Engineer: The target is a DNA-binding ferritin-like protein from the Terrabacteria group, with this sequence: MSELTPYQAEQARSEREHHKPTAGAMIGHITSNLVIHAFKIEQARLFAKGVYSSFLQDQGKSWLKQELAFIDQLNQALLAEDDLIPTTSSAFQEFSMLTEDAANKYHNSDDQLFDLIKDFDTQLLFIKKAIALAEQEQHYGQILVLEKLYAWIKEQIALGQHFLNHEITSGLYQED

The starting minibinder is: MSIERKRELIRRIYIQKDILGVVLDAMRENVDSGRPSDVRFKNLLGNAEIVVRRIEKLIEALKQ

Co-folded model of the target and the binder:
Amino acid sequence: MSELTPYQAEQARSEREHHKPTAGAMIGHITSNLVIHAFKIEQARLFAKGVYSSFLQDQGKSWLKQELAFIDQLNQALLAEDDLIPTTSSAFQEFSMLTEDAANKYHNSDDQLFDLIKDFDTQLLFIKKAIALAEQEQHYGQILVLEKLYAWIKEQIALGQHFLNHEITSGLYQED
Amino acid sequence: MSIERKRELIRRIYIQKDILGVVLDAMRENVDSGRPSDVRFKNLLGNAEIVVRRIEKLIEALKQ
């Protein structure tokens, strides 16, 4: 009877953990969303024109740096629990809910900004579920990082929505 | 198609099903909230449709 290679064992584990979701599997979706979001931020930051371009240029740079830091913090929290981590560009695309559009670089800067804000709001759906799973599994280090990320995202949504002259929840999953 | 490729496609389907579960849970919360939002529902529905299309492509690949 042949033994599975370490990577074959990982693939089998990944299949089980997405069949019955675990906190680690859900965090893999979150880190992958952050990776895809970083590319979307960079696109908007580099190509934005018009009224909101300076906001996207400056704030987008800050968002990019902060999201890369959260990816590292979440990956360290995953490693601490011996959880699986997505590590390839194809895995990031598979695990992410976020979608990319090459044509977006030519859209109006208000649409580009609001698209990024909607992505922030989408991420909150995954974070809420990951926190619930990590509580059941008693993964307190994961909970800590997830709560920090949640709070930071809420602050960025508020900042961006106010800049667009929107109510904070307007057009988002959290709208009353 | 090889056994390894078939396992890969099945794994990818489970990954997308997991994402769909997040979206469906959010849709249930919207309905149960007592003050459901049409905007929230449309956004969640759009996300669910994207994931369903990804799953359909994976199922088509399994058939080949």
């Amino acid at each position: 009877m042949s033994e599975l290679t370490p990577y074959q064992a990982e693939q089998a584990r990944s299949e089980r953990e997405h069949h019955k979701p675990t906190a680690g599997a859900m965090i893999g979706h979150i880190t992958s969303n952050l990776v895809i979001h970083a590319f979307k931020i960079e696109q908007a930051r580099l190509f934005a024109k018009g009224v909101y371009s300076s906001f996207l240029q400056d704030q987008g740079k800050s968002w990019l740096k902060q999201e890369l830091a959260f990816i590292d913090q979440l990956n360290q929290a995953l490693l601490a629990e011996d959880d699986l981590i997505p590590t390839t560009s194809s895995a990031f695309q598979e695990f992410s809910m976020l979608t990319e559009d090459a044509a977006n670089k030519y859209h109006n800067s208000d649409d580009q900004l609001f698209d990024l804000i909607k992505d922030f709001d989408t991420q909150l759906l995954f974070i809420k579920k990951a926190i619930a799973l990590a509580e059941q599994e008693q993964h307190y280090g994961q909970i800590l990082v997830l709560e920090k990320l949640y709070a930071w995202i809420k602050e960025q949504i508020a900042l961006g929505q106010h800049f667009l002259n929107h109510e904070i929840t307007s057009g988002l999953y959290q709208e009353d | 198609m090889s056994i390894e490729r078939k396992r890969e496609l099945i794994r990818r389907i489970y990954i997308q099903k997991d994402i769909l579960g997040v979206v469906l849970d959010a849709m249930r919360e919207n309905v149960d909230s007592g003050r459901p939002s049409d905007v929230r529902f449309k956004n969640l529905l759009g996300n669910a449709e994207i994931v369903v299309r990804r799953i359909e492509k994976l199922i088509e690949a399994l058939k080949q």

Analyst: All structures and binding changes here come from computational predictions, and none is measured.

Engineer: What does Y14L/I15Y do in the binder's first helix?

Analyst: Computed binding barely moves, so the start remains the running best. Leucine keeps the old tyrosine's packing against target E15 and H19 but loses H18. The new Y15 still meets target H18 and F95 and adds a hydrogen bond to S14, so gains and losses may cancel.

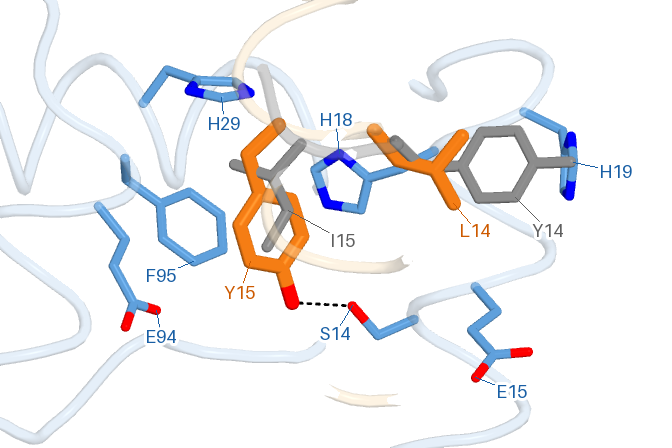
Y14L/I15Y near target S14, H18, H19 and F95, with old side chains gray, new ones orange and target residues blue. Each close-up shows one of several predicted models, with close polar atoms joined by dashes; the text goes by what most predictions agree on, which may be fewer bonds.

Engineer: And V52I, in the second helix?

Analyst: It is predicted to be harmless, with no gain, and is not kept. Neither valine nor the slightly larger isoleucine has a stable target contact, although binder V39 and N43 lose touch with target G171.

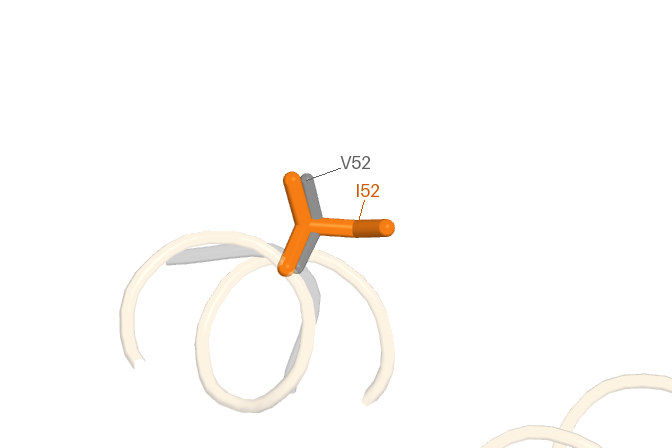
V52I, with no target residue close enough to draw.

Engineer: How does L44F/R54Y fare on that helix?

Analyst: It is expected to hurt. F44 keeps target Y173 and also reaches L125, while Y54 trades arginine's hydrogen bond to the target S96 backbone for one to E94. Binder R11 and Y14 both lose target E15, which may outweigh the new contacts.

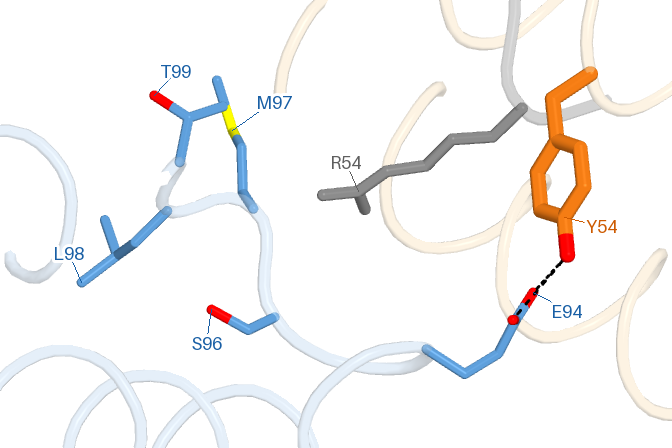
R54Y beside target E94, S96 and M97.

Engineer: What about R40H/N43Q/I50Q, also in the second helix?

Analyst: Computed binding goes down. H40 adds backbone hydrogen bonds to target L172 and Y173, and Q43 preserves the one to G171. Q50, however, gives up most of isoleucine's packing on target M97 and T99. A polar amide may suit that patch poorly, though the edit is not isolated.

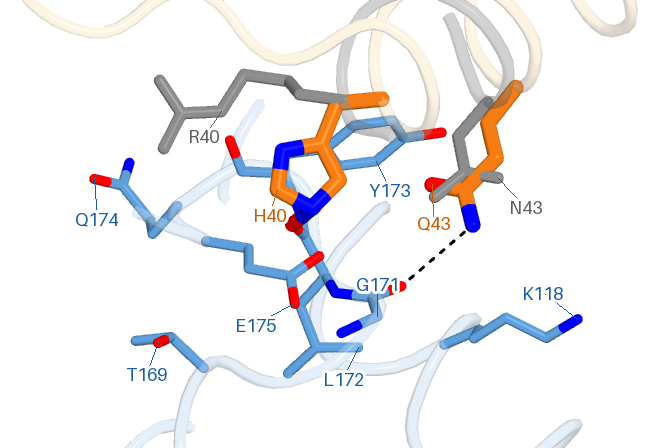
R40H/N43Q near target G171, L172 and Y173.

Engineer: The next round is R12D/Y14G/V39Y, spanning both helices.

Analyst: That is predicted to be very damaging. D12 replaces a salt bridge to target E94 with a like charge. Glycine, which also tends to weaken helices, removes the ring lying against target E15, H18 and H19. Y39 gains a hydrogen bond to target K118, apparently too little to compensate.

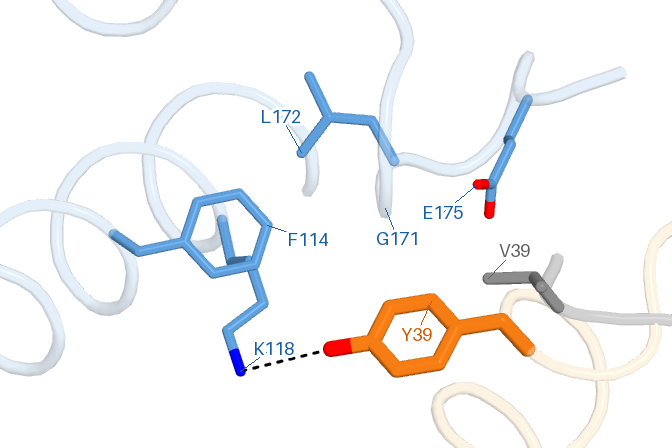
V39Y near target K118 and G171.

Engineer: What happens with R11F/Y14Q/V22A in the first helix?

Analyst: Computed binding falls sharply. Before, R11 rested against target Q11 and E15, Y14 against E15, H18 and H19, and V22 against M26, L125 and F126. The variant cannot be placed reliably, so its contacts offer no explanation.

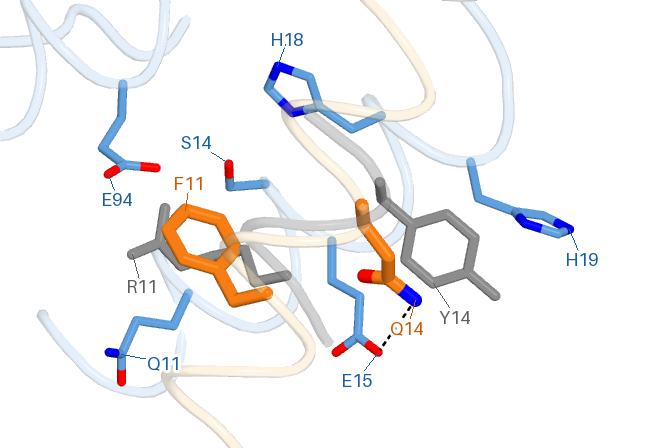
R11F/Y14Q with target Q11, E15, H18 and H19.

Engineer: And E8D/V52I, one edit in each helix?

Analyst: This pair is expected to help and becomes the running best. Binder E8 sat near the negative target E94, whereas the shorter aspartate hydrogen-bonds to target Q11. Binder R11 also picks up target S14. Since V52I alone made little difference, E8D probably supplies the gain, perhaps by easing repulsion.

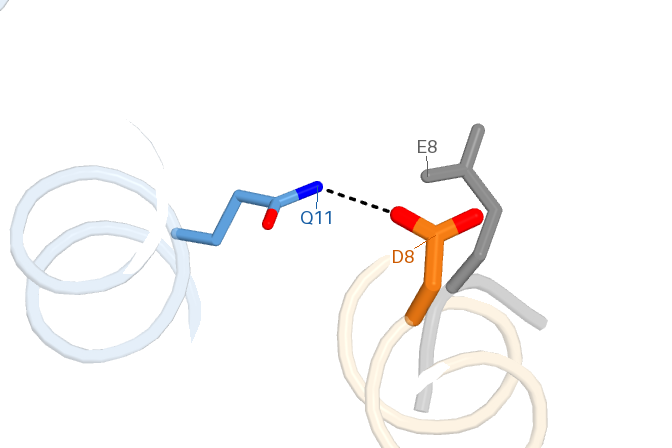
E8D beside target Q11.

Engineer: Building on that, what does R11T do?

Analyst: It is computed to be strongly unfavorable. Arginine stretches along Q11, S14 and E15 on a target helix, and the short threonine only grazes them. Binder K17, D18 and I19 lose contacts too, suggesting that R11 helps seat the first helix.

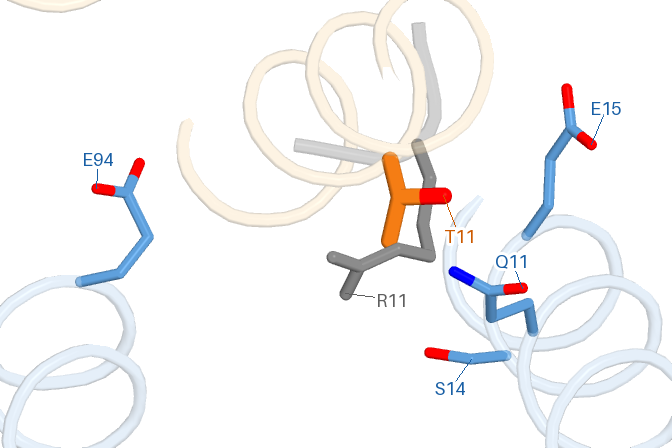
R11T facing target Q11, S14 and E15.

Engineer: How about I10Q/A26I, along the same helix?

Analyst: The pair is expected to hurt. Position 10 loses only a glancing contact with target E15, and I26 adds target K129 to alanine's contact with L125. But binder R11 leaves target Q11, S14 and E15 for E94, a shift that may be the cost.

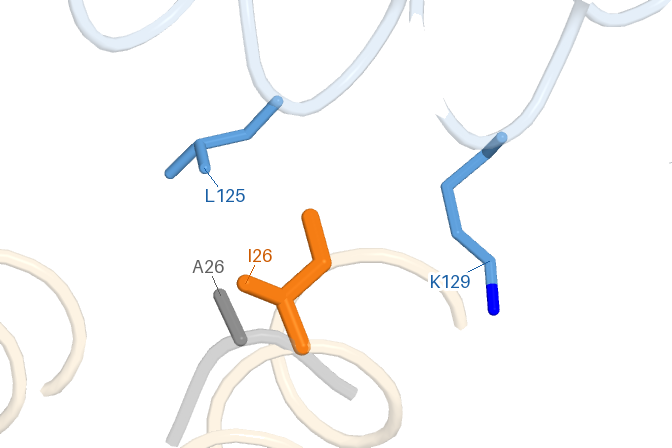
A26I beside target L125 and K129.

Engineer: What comes of D25S/E29D/R40E?

Analyst: It is predicted to be tolerated, leaving the running best unchanged. The first helix loses its salt bridges to target K129 and K128. E40 stays against target Y173, with the backbone hydrogen bond moving from L172 to Q174. Those bridges seem dispensable, unless R40E offsets their loss.

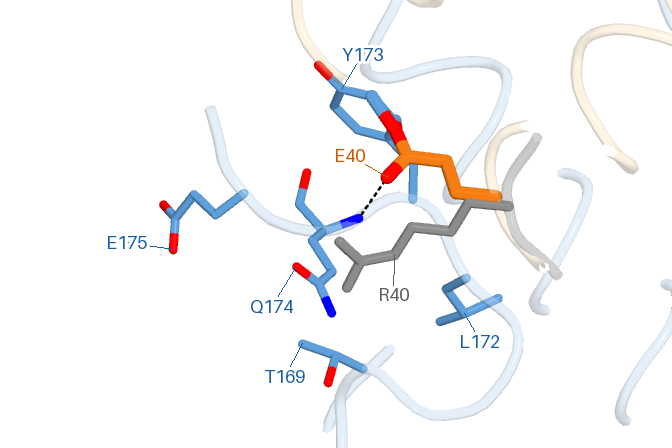
R40E near target L172, Y173 and Q174.

Engineer: And Y14S/R54L?

Analyst: Computed binding drops a long way. Serine hydrogen-bonds to the target H18 backbone but cannot span E15 and H19 as tyrosine does. Leucine's side chain cannot donate arginine's hydrogen bond to target S96, and binder R11 again swings toward target E94. Either edit could be responsible.

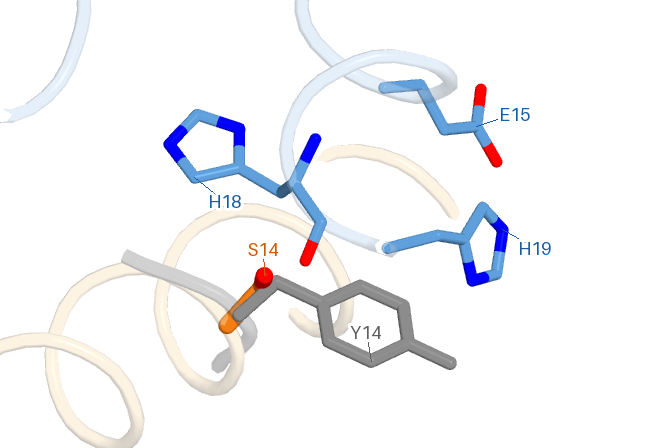
Y14S facing target E15, H18 and H19.

Engineer: What does I15D/K17Y/V23L do in the first helix?

Analyst: It is expected to hurt badly. Isoleucine lay against target H18, E94 and F95. Aspartate bonds to H18 but brings negative charge beside E94 and the nonpolar F95, probably a poor match. Y17 also loses lysine's hold on target H19, while position 23 still only brushes M97.

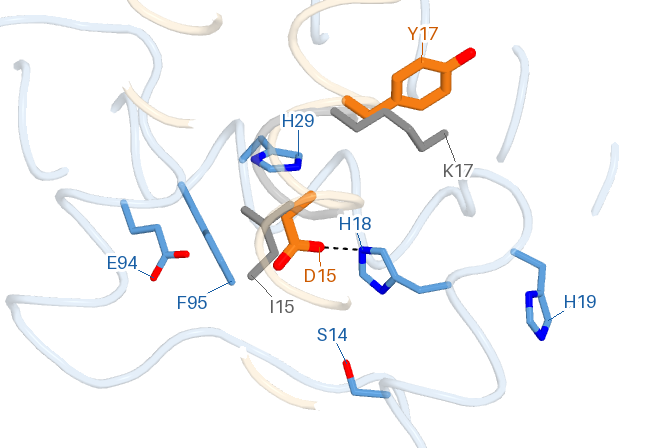
I15D/K17Y near target H18, H19, E94 and F95.

Engineer: What about R35K, in the binder's loop?

Analyst: Computed binding stays about level, and the edit is not carried forward. Lysine keeps the charge but loses arginine's salt bridge to target D176, so that pairing appears to contribute little.

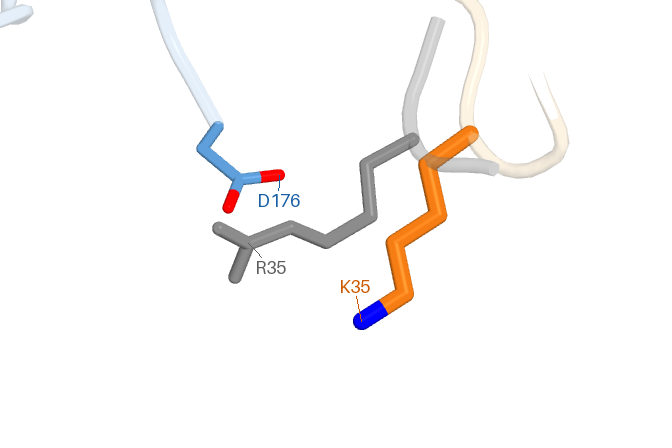
R35K beside target D176.

Engineer: How does V22E/E29Y turn out in the first helix?

Analyst: It is predicted to be severely damaging, and no reliable bound arrangement emerges. V22 sat against hydrophobic target M26, L125 and F126, where burying a carboxylate should be costly. E29 paired with target K128, but losing that bridge was tolerated earlier, making V22E the likelier cause.

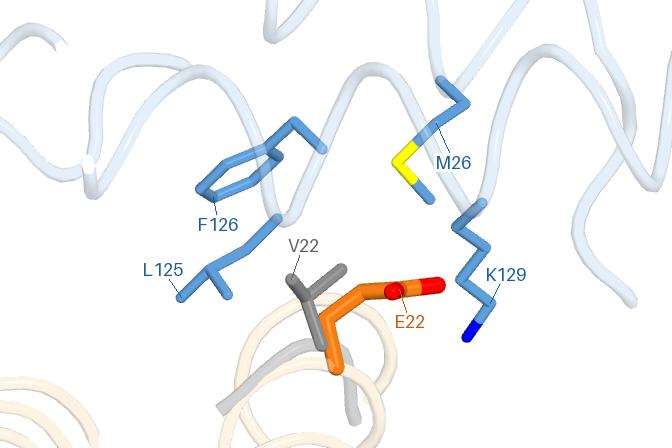
V22E laid onto the earlier design's pose, near target M26, L125 and F126.

Engineer: And R12D/E29Q?

Analyst: Computed binding goes down steeply, with the binder's placement again uncertain. The edits remove the charges that paired with target E94 and K128. Both variants containing R12D fare very poorly, which points to repulsion from E94, though neither isolates it.

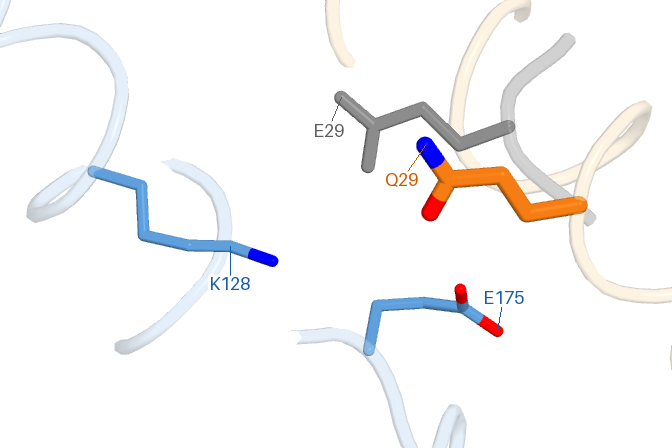
E29Q with target K128 and E175.

Engineer: What does R40A do by itself?

Analyst: It is predicted to be advantageous and joins E8D/V52I in the running best. Arginine touched target L172, Y173 and Q174 and bonded to the L172 backbone, while alanine touches only Y173. The contacts don't explain the gain.

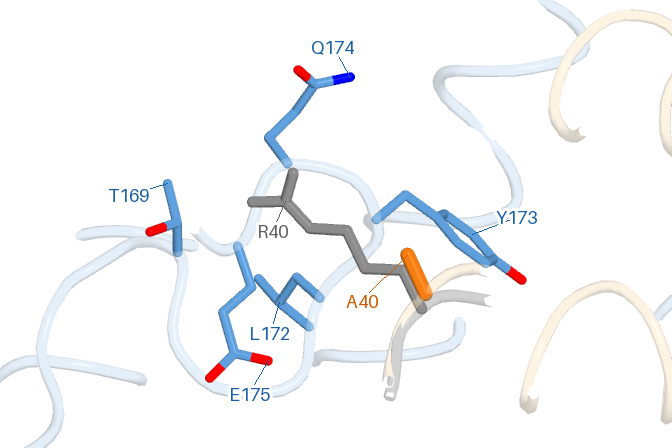
R40A near target L172, Y173 and Q174.

Engineer: From there, what about V39F/A40R/N47L in the second helix?

Analyst: The combination is computed to be favorable and becomes the running best. Valine met target G171 and E175, while phenylalanine covers that whole stretch of loop. The restored R40 now forms a salt bridge with target D121 and hydrogen bonds with Y173 and the L172 backbone. L47 loses asparagine's bond to target Y173 but offers M97 a nonpolar partner. Broader packing may help, though no edit can take sole credit.

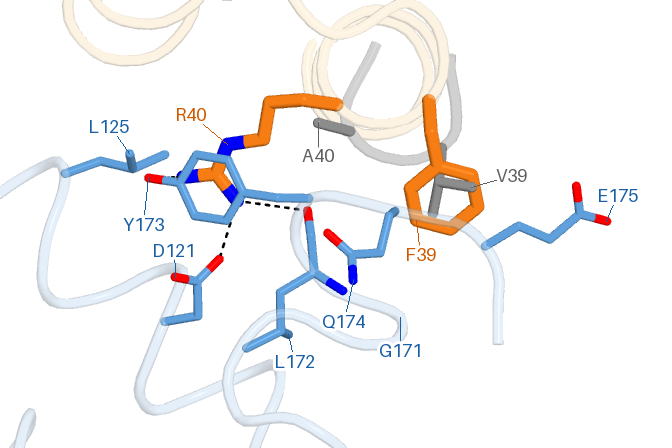
V39F/A40R near target D121 and G171 through E175.

Engineer: How does Y14H/V22A compare?

Analyst: It is computed to be unfavorable. Histidine retains target H18 but loses E15 and H19, and alanine retains F126 but loses M26 and L125. Both smaller side chains cover less of the target, which probably explains the decline.

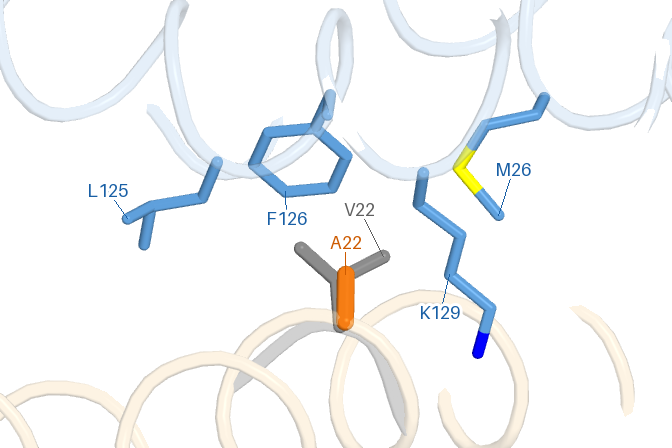
V22A facing target M26, L125 and F126.

Engineer: Which design is best overall?

Analyst: The one carrying E8D/V39F/N47L/V52I, with a confidently modelled interface and far better predicted binding than the start: MSIERKRDLIRRIYIQKDILGVVLDAMRENVDSGRPSDFRFKNLLGLAEIVIRRIEKLIEALKQ

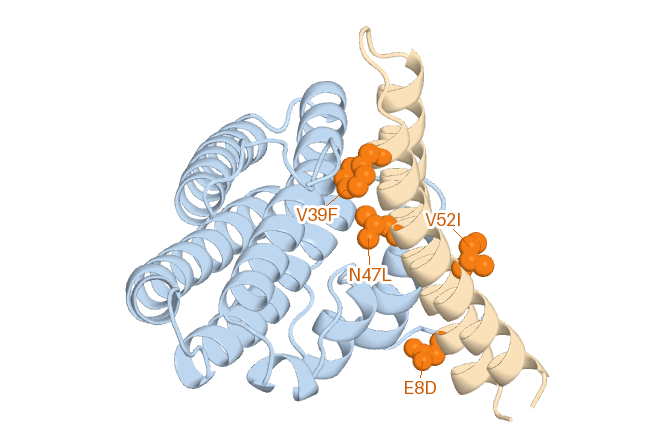
The final complex, with the target pale blue, the binder pale orange and side chains that differ from the start as orange spheres.

Engineer: So what does this target want from a binder?

Analyst: The predictions favor a first helix with a long R11 along target Q11, S14 and E15, and a large side chain at 14, such as tyrosine, against E15 and H19. They also favor positive R12 opposite target E94, isoleucine or tyrosine at 15 against F95, and nonpolar I19 and V22 around target F126. At binder position 8, aspartate appears preferable to glutamate.

On the second helix, they favor aromatic F39 along the target's G171 to E175 loop, together with nonpolar L47, I50 and V51 over target M97 and R54 reaching the S96 backbone. Position 40 is flexible, with alanine or arginine serving in different settings.

They disfavor shortening binder R11, stripping bulk from 14, and placing acids at 12, 15 or 22, although only the R11 lesson rests on a lone edit. Salt bridges to target K128, K129 and D176 seem to matter less than keeping the first helix well packed.